# Mutational analysis of a minibinder against a Helicobacter pylori DNA methyltransferase

The starting design was a 72-residue minibinder that paired its first β-strand with a strand of the target, the site-specific DNA-methyltransferase (adenine-specific) of Helicobacter pylori. All structures and outcomes described here were computed, and none was tested experimentally.

Target sequence: MPQLNKLFPNNINQFIEPFVGGGSVFLNTKAKRYLANDIDTNIINLHKTLSKFNTCELFDELSKIIIHYGLSFSFKGITAPDELKKQYIKTYYAKYNKIAYEKLRADFNSNQNNMLYLYLLLIYGFNHMIRFNSKGLFNLPVGNVDFNENVYNALKNYLDFMQQNTIIFHNNDYIDFLNHTTYLKDDYVYFDPPYLISNSEYNKLWDSDNEIA

Starting binder: MRRVRRDDGFPFRIQARPRRSDTRVLARRFRRGGDLYIVFEFVRGRRVFTLTFKYDPRTGKLKVVEERFRRR

A model of the two together, with the target as the first chain:
């Protein structure tokens, strides 16, 4: 399987994504600047909100929320009790976090502008996805993973990338985005239209290990 | 045998790279009336999505001129 960064030239001027999704593609590229578009307002607002923090600031704010709701916090050594691990060998995080996660989800659905809540729902939620039902409510159940070292390292890599690069986010229909973009020499337009992929794959933020690259 | 020019008249690249192995992408490029065209066809099972770009080298403008979804 080809890695994404093997598919790109070394001298990209603008890297242009009409369907940025979780950003897994641009995070594995090298370009002078990035134009990243998505029609999903929640995806774009999540990117814009997270990218305003440095790693220490964001981790501190996320830690306050995790502790407030009583979610497990493997990065800080706060894990499920041994009795629960014995009873639910492979699902004990889901069992431990269910009530806390449901409270977080309900509070997010009461005020959907809180992108740090949405980020934590993505991390603690089933399959690390963002999904809304026809009533506009985030509806994924609890997952069996928490904020661990891999999550922290992925967040750090994301924020380090954002500090070292120029990324401009747009929230437009992709045809409007493409028609109004100024194209320069050595630009690279990359796209994978969502019509042929599942929402779970399209909306995965920093879930991709190095295997996608 | 057709010759493939390294410089197809586009000053930039347009690439479609589906992440799923069950999706095929075909790309065709041609010139018409001084404009440059590229057609992407994405095929997954019976679903076909076609996206056509038109590039005007005089203005530097790229436009989507066709979007078509069908089943085969």
């Amino acid at each position: 399987m080809p890695q994404l960064n093997k598919l790109f030239p070394n001298n990209i001027n603008q890297f242009i994504e009409p369907f940025v999704g979780g950003g897994s593609v641009f995070l594995n590229t090298k370009a002078k600047r990035y134009l990243a578009n998505d029609i999903d307002t929640n995806i774009i607002n999540l990117h814009k909100t997270l990218s305003k923090f440095n790693t220490c600031e964001l981790f501190d704010e996320l830690s306050k929320i995790i502790i407030h709701y009583g979610l497990s916090f493997s990065f800080k050594g706060i894990t499920a009790p041994d009795e629960l691990k014995k009873q639910y060998i492979k699902t004990y995080y889901a069992k431990y976090n269910k009530i806390a996660y449901e409270k977080l989800r309900a509070d997010f659905n009461s005020n959907q502008n809180n992108m740090l809540y949405l980020y934590l729902l993505l991390i603690y939620g089933f399959n690390h996805m963002i999904r809304f039902n026809s009533k506009g409510l985030f509806n994924l159940p609890v997952g069996n993973v928490d904020f661990n070292e891999n999550v922290y390292n992925a967040l750090k890599n994301y924020l380090d990338f954002m500090q070292q690069n120029t990324i401009i986010f747009h929230n437009n229909d992709y045809i409007d985005f493409l028609n109004h973009t100024t194209y320069l020499k050595d630009d690279y337009v990359y796209f994978d239209p969502p019509y042929l992929i599942s929402n779970s794959e399209y909306n995965k933020l920093w879930d991709s290990d190095n295997e996608i690259a | 045998m057709r010759r493939v020019r390294r410089d197809d008249g586009f000053p930039f690249r347009i690439q479609a790279r589906p992440r799923r192995s069950d999706t095929r992408v075909l790309a065709r490029r041609f010139r018409r009336g001084g404009d440059l065209y590229i057609v992407f066809e994405f095929v997954r099972g019976r679903r076909v999505f076609t996206l056509t770009f038109k590039y005007d080298p005089r203005t530097g403008k790229l436009k989507v001129v066709e979007e078509r979804f069908r089943r085969r």

Binder residues Arg13, Gln15 and Arg17 made backbone hydrogen bonds with target Asp187, Val189 and Phe191, while strands 3 to 5 covered neighbouring hydrophobic residues. Below, residues numbered above 72 belong to the target, and the others to the binder unless stated. Each variant was built on, and compared with, the incumbent, the best design so far.

## Proline 18 to isoleucine and phenylalanine 49 to tyrosine

Loop residue Pro18 grazed Asp192, and Phe49, in strand 4, lay against Pro193, Tyr195 and Leu196. Predicted affinity was essentially unchanged, and the incumbent stayed. In a shifted pose, Ile18 reached Pro193 and Ile197, but Tyr49 retained only Leu196, so gains may have offset losses.

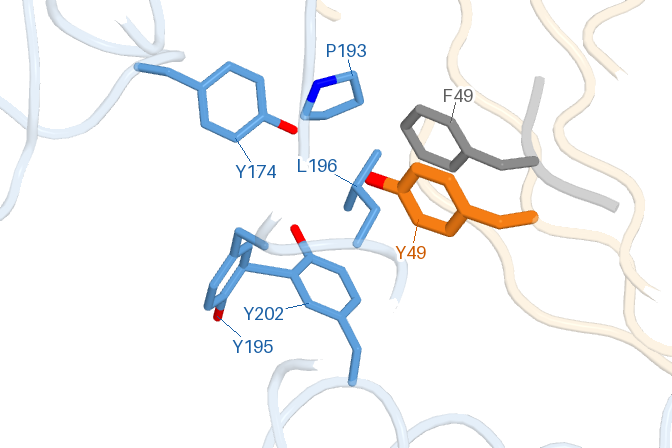
Phenylalanine 49 to tyrosine, with the old side chain gray, the new one orange, and target residues including Pro193, Tyr195 and Leu196 blue. The close-ups each come from a single predicted structure, whose polar contacts are dashed; the text follows the consensus of the predictions, so the two can differ.

## Arginine 19 to phenylalanine and leucine 62 to threonine

Loop residue Arg19 hydrogen-bonded to Asp192, Glu201 and Ser208, while Leu62, in strand 5, rested on Tyr183. The variant came out behind in the prediction. The binder moved, its Phe19 meeting target Leu4 and Leu7, and Thr62 only brushed Asn179 and Tyr183. Lost hydrogen bonds or poorer packing could have been responsible.

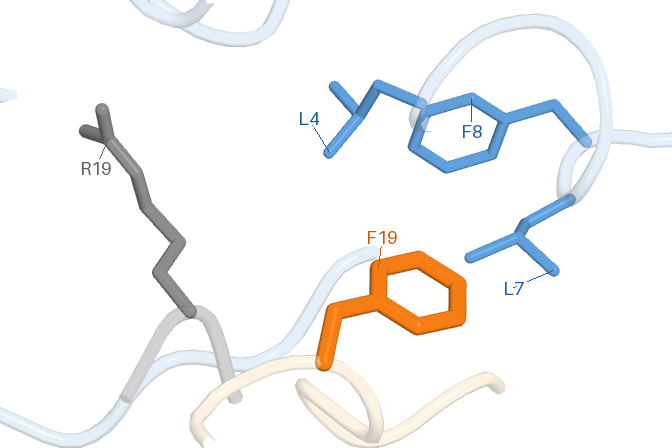
Arginine 19 to phenylalanine beside target Leu4, Leu7 and Phe8, with the old binder superimposed on the new pose.

## Phenylalanine 42 to tryptophan

Phe42, in strand 3, contacted Phe191, Pro193 and Leu196. The variant came out about level in the prediction and was not kept. Trp42 held Phe191 and Pro193 but lost Leu196, suggesting that a larger ring fitted without adding anything.

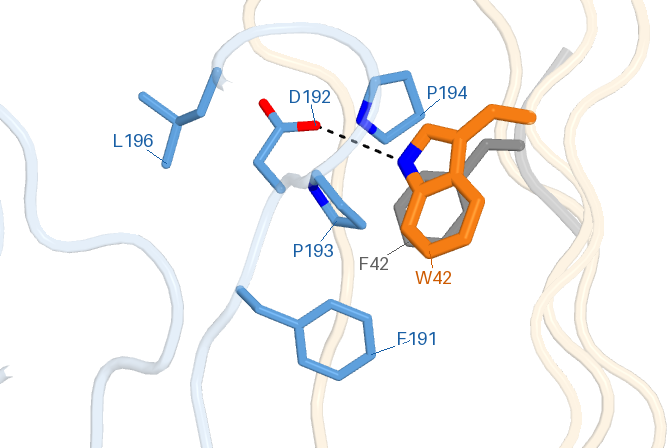
Phenylalanine 42 to tryptophan beside target Phe191, Pro193 and Leu196.

## Arginine 13 to leucine and arginine 20 to proline

Arg13 lay across target Pro9 and Tyr188, and loop residue Arg20 touched Ile197 and formed a salt bridge with Glu201. Predicted affinity decreased. In a shifted pose, Leu13 preserved the strand pairing but lost target Pro9, and Pro20 made no lasting contact. Either loss may have mattered.

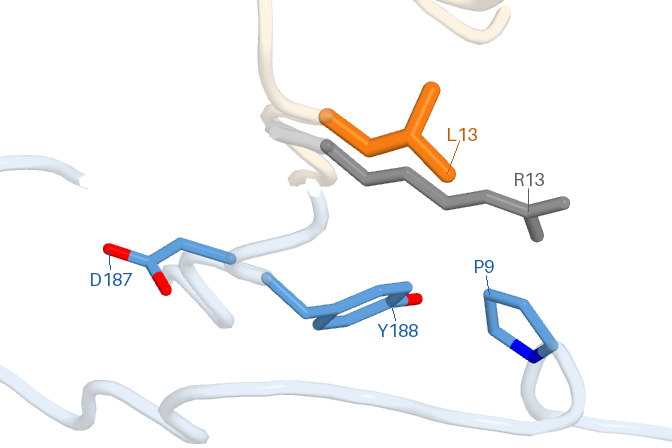
Arginine 13 to leucine beside target Pro9, Asp187 and Tyr188.

## Arginine 47 to glutamate and leucine 62 to glutamate

Arg47, in strand 4, skimmed Tyr195 and Leu196, while Leu62 sat against Tyr183. The pair was predicted to impair binding severely. The binder could not be placed reliably, leaving no contacts to interpret, although negative charges beside hydrophobic patches were plausibly unfavorable.

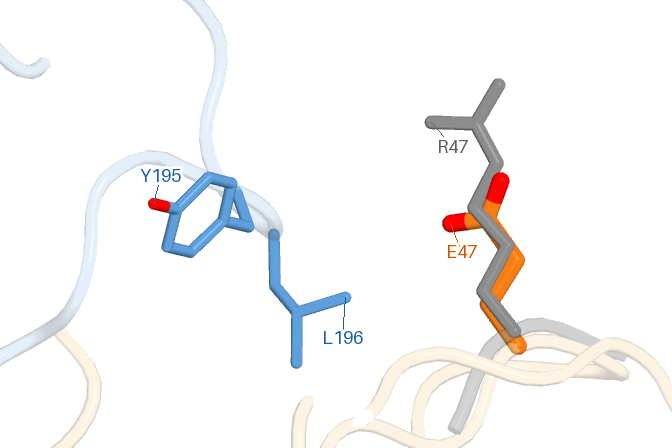
Arginine 47 to glutamate near target Tyr195 and Leu196, with the variant superimposed on the incumbent's pose.

## Arginine 17 to serine

Arg17 contacted Tyr190 and paired with the backbone of Phe191. Predicted binding held steady, and the incumbent remained. Despite a shift in pose, Ser17 kept both partners, suggesting that the long, charged side chain was dispensable.

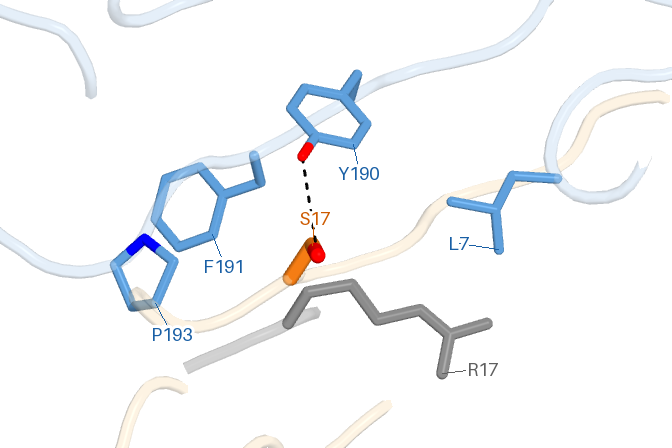
Arginine 17 to serine beside target Tyr190 and Phe191.

## Alanine 16 to tyrosine and leucine 62 to alanine

Ala16, in strand 1, touched Phe191, and Leu62 touched Tyr183. This variant fell behind in the prediction. Ala62 still reached Tyr183, but the pose changed: Tyr16 hardly met Phe191, Phe53 lost it, and Leu51 left Tyr174. The bulky tyrosine may have displaced the sheet, though its effect was not isolated.

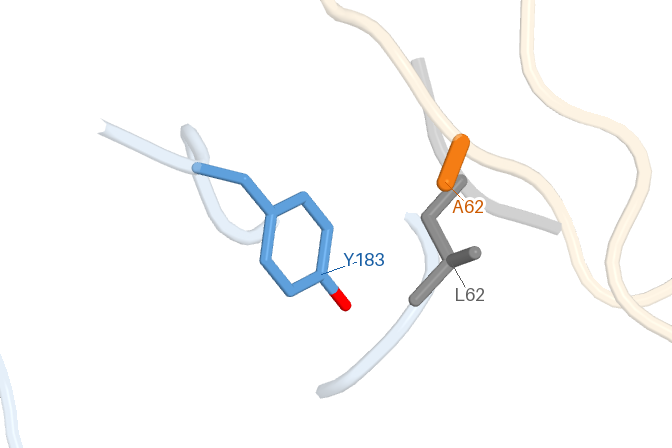
Leucine 62 to alanine beside target Tyr183.

## Alanine 16 to threonine and phenylalanine 42 to methionine

Both original residues contacted Phe191, with Phe42 also covering Pro193 and Leu196. Predicted affinity stayed about the same, and neither mutation was retained. Flexible, hydrophobic Met42 reproduced the ring's contacts. Thr16 hydrogen-bonded to the Phe191 backbone while Arg17 lost its own bond there, possibly an even exchange.

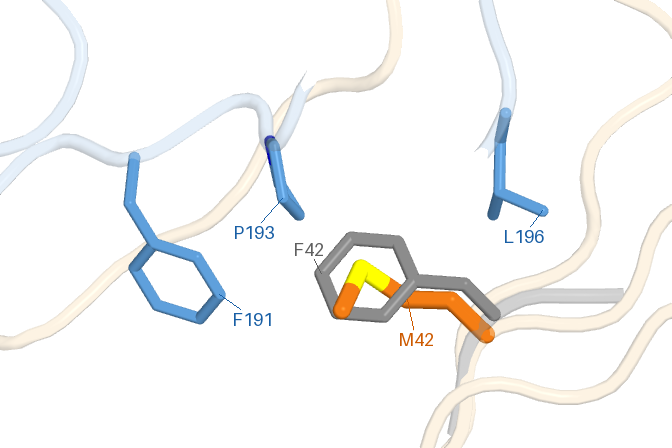
Phenylalanine 42 to methionine beside target Phe191, Pro193 and Leu196.

## Arginine 20 to phenylalanine and lysine 61 to arginine

Arg20 engaged Ile197 and Glu201, whereas Lys61, in strand 5, had no stable partner. Predicted affinity increased, and the variant became the incumbent. Phe20 gave up the salt bridge but stayed on Ile197, Arg61 grazed His180, Thr181 and Thr182, and Phe69 gained contact with Trp206. Better hydrophobic packing was a plausible cause, but neither mutation could be credited alone.

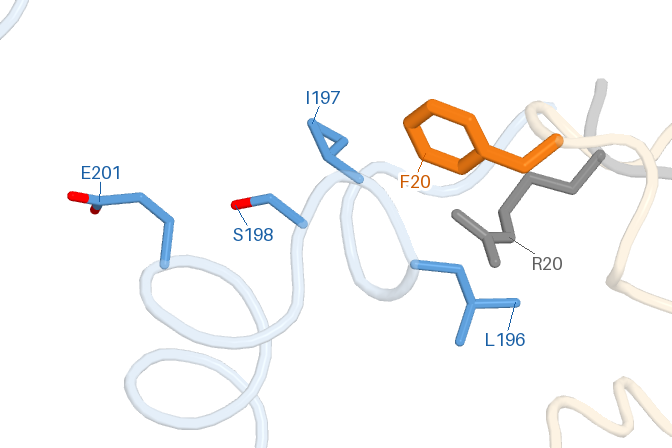
Arginine 20 to phenylalanine beside target Leu196, Ile197 and Glu201.

## Arginine 13 to glutamine and phenylalanine 53 to valine

Arg13 covered target Pro9 and Tyr188, and Phe53, in strand 4, contacted Leu178 and Phe191. Together, the mutations were predicted to impair binding. Gln13 lost target Pro9, Val53 had no persistent contact, and Phe69 left Trp206. The shorter side chains probably left hydrophobic surface uncovered.

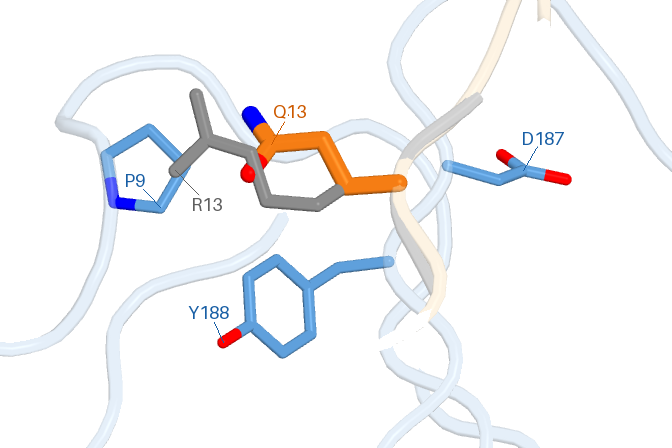
Arginine 13 to glutamine beside target Pro9, Asp187 and Tyr188.

## Isoleucine 14 to phenylalanine

Ile14, in strand 1, rested against Val189. With this single mutation, predicted affinity decreased. Phe14 reached Phe191 as well as Val189, but Pro11 lost its backbone hydrogen bond with Asp186. The larger ring may have loosened that end of the strand pairing.

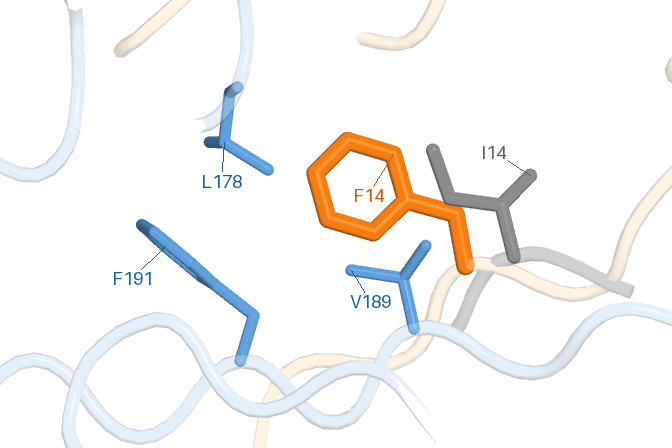
Isoleucine 14 to phenylalanine beside target Leu178, Val189 and Phe191.

## Glutamine 15 to arginine and arginine 44 to lysine

In the incumbent, Gln15 touched and hydrogen-bonded to Tyr188, while Arg44, in strand 3, bonded to the Leu196 backbone. The prediction placed the variant behind. Lys44 preserved the arginine's contacts, but Arg15 lacked the Tyr188 hydrogen bond, the pose shifted, and Phe69 lost Trp206. These losses may have contributed.

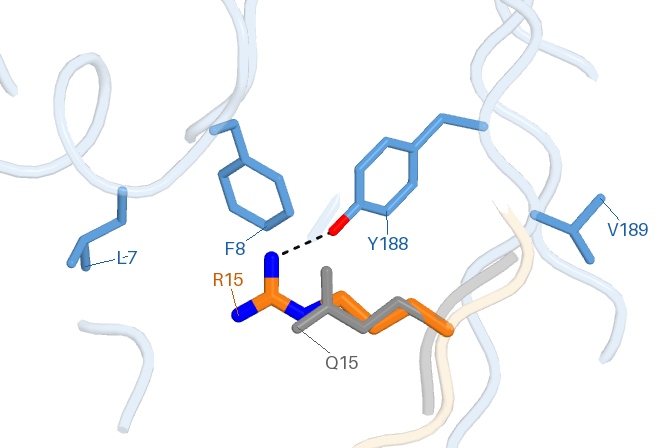
Glutamine 15 to arginine beside target Leu7, Phe8 and Tyr188.

## Alanine 16 to methionine and phenylalanine 49 to valine

Ala16 now only grazed Phe191, and Phe49 lay against Tyr195 and Trp206. Predicted affinity decreased sharply. Met16 contacted Phe191 in an altered pose, but Val49 merely brushed Leu196, and Leu51 lost Tyr174. Lost aromatic packing, crowding at position 16, or both were likely causes.

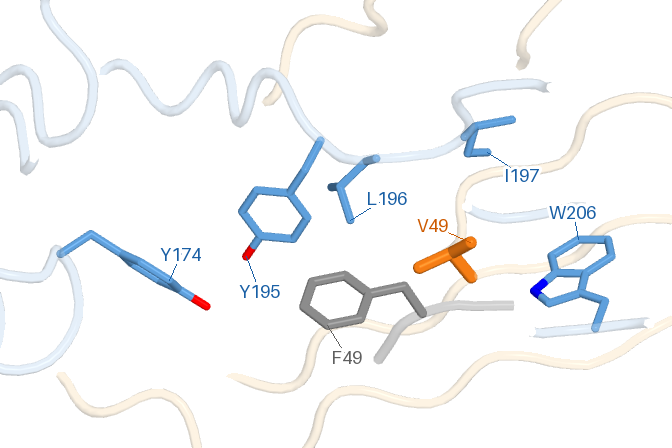
Phenylalanine 49 to valine beside target Tyr195, Leu196 and Trp206.

## Arginine 13 to phenylalanine and glutamate 66 to arginine

Arg13 still contacted target Pro9 and Tyr188, while Glu66, in strand 5, had no consistent partner. The variant came out ahead in the prediction and replaced the incumbent. Unlike leucine and glutamine, Phe13 retained target Pro9, and Arg66 formed salt bridges with Asp209 and Glu211. Elsewhere, Arg47 and Val48 gained Tyr202, while Phe53 lost Phe191. Charge complementarity probably helped, although the mutations were not tested separately.

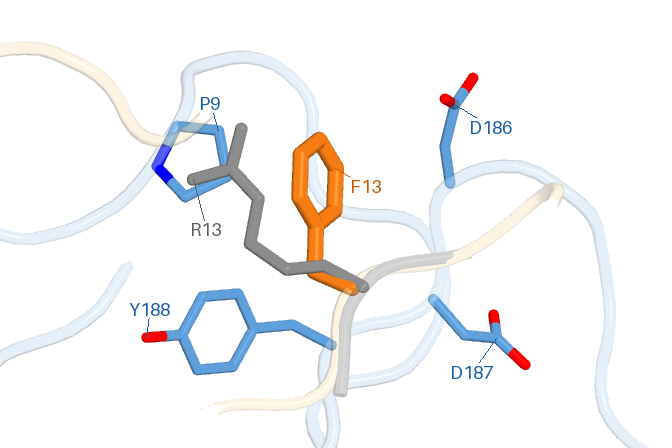
Arginine 13 to phenylalanine beside target Pro9, Asp186 and Tyr188.

## Leucine 51 to isoleucine

Leu51, in strand 4, contacted Tyr174 and Phe191. The mutation was predicted to improve binding and was carried forward. Ile51 kept both partners, Phe53 regained Phe191, and binder Arg19 hydrogen-bonded to the backbone of target Phe19, although the Tyr202 contacts disappeared. The β-branched isoleucine, well suited to strands, may have seated the sheet better.

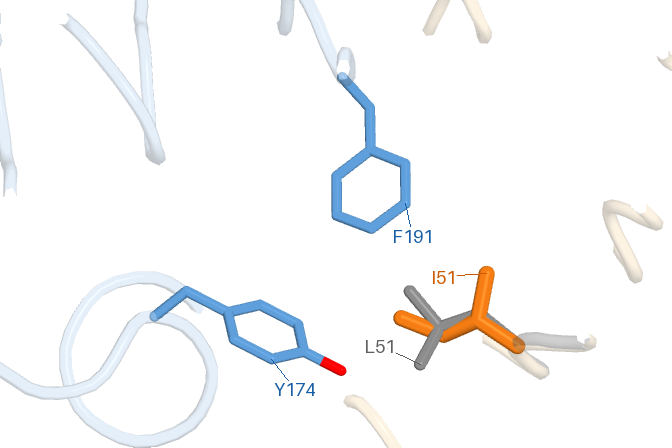
Leucine 51 to isoleucine beside target Tyr174 and Phe191.

## Glutamine 15 to valine and phenylalanine 42 to tryptophan

Gln15 lay on Tyr188, and Phe42 covered Phe191, Pro193 and Leu196. The variant came out far behind in the prediction. Val15 added target Phe8 and Tyr190, and Trp42 kept the old partners, but Phe13 lost target Pro9, and Arg17 and Arg19 lost hydrogen bonds to the target backbone. Because Trp42 alone had been neutral in the starting design, Val15 or the combination was the likelier cause.

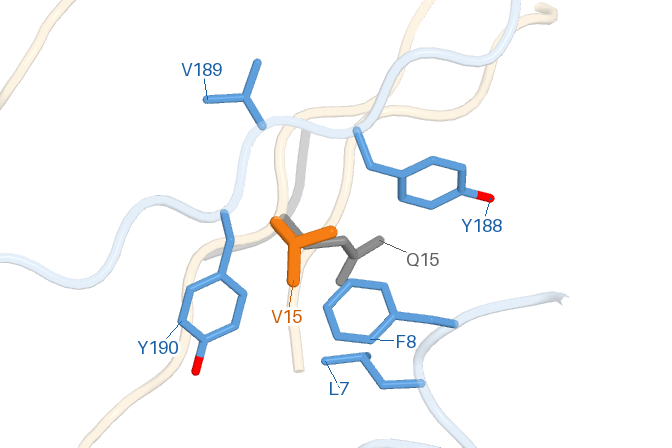
Glutamine 15 to valine beside target Phe8, Tyr188 and Tyr190.

## The final design and the target's preferences

The best design combined arginine 13 to phenylalanine, arginine 20 to phenylalanine, leucine 51 to isoleucine, lysine 61 to arginine and glutamate 66 to arginine. It came out far ahead of the start in the prediction, with a confidently modelled interface.

Final binder: MRRVRRDDGFPFFIQARPRFSDTRVLARRFRRGGDLYIVFEFVRGRRVFTITFKYDPRTGRLKVVRERFRRR

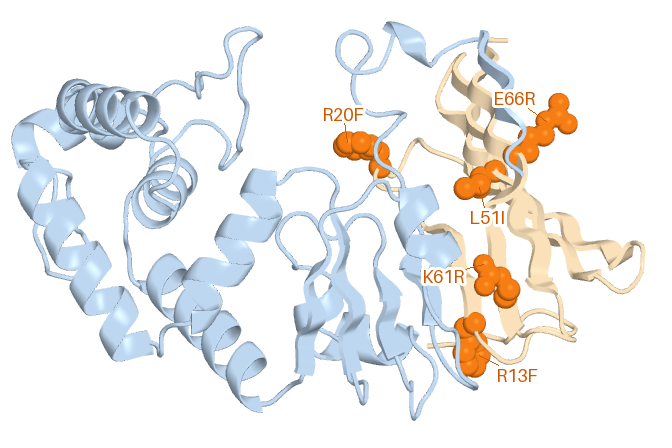
The final complex, with the target pale blue, the binder pale orange, and side chains that differ from the start as orange spheres.

The predictions favored a sheet anchored by backbone pairing, with strand 1 along target Asp187 to Phe191 and strand 5 along Asp207 to Ile212. Hydrophobic side chains surrounded target Phe191: phenylalanine or methionine at binder position 42, an aromatic ring at 49, isoleucine at 51 and phenylalanine at 53. At the margins, the favored design placed Phe13 over target Pro9 and Tyr188, Phe20 on Ile197, and arginines at 19 and 66 beside acidic target residues.

The predictions disfavored phenylalanine in place of Ile14. On the evidence of paired mutations only, they also disfavored bulky residues at 16, valine at 49 or 53, and replacement of Gln15, Arg19 or Leu62. Extra side-chain contacts brought no predicted benefit when the strand pairing frayed.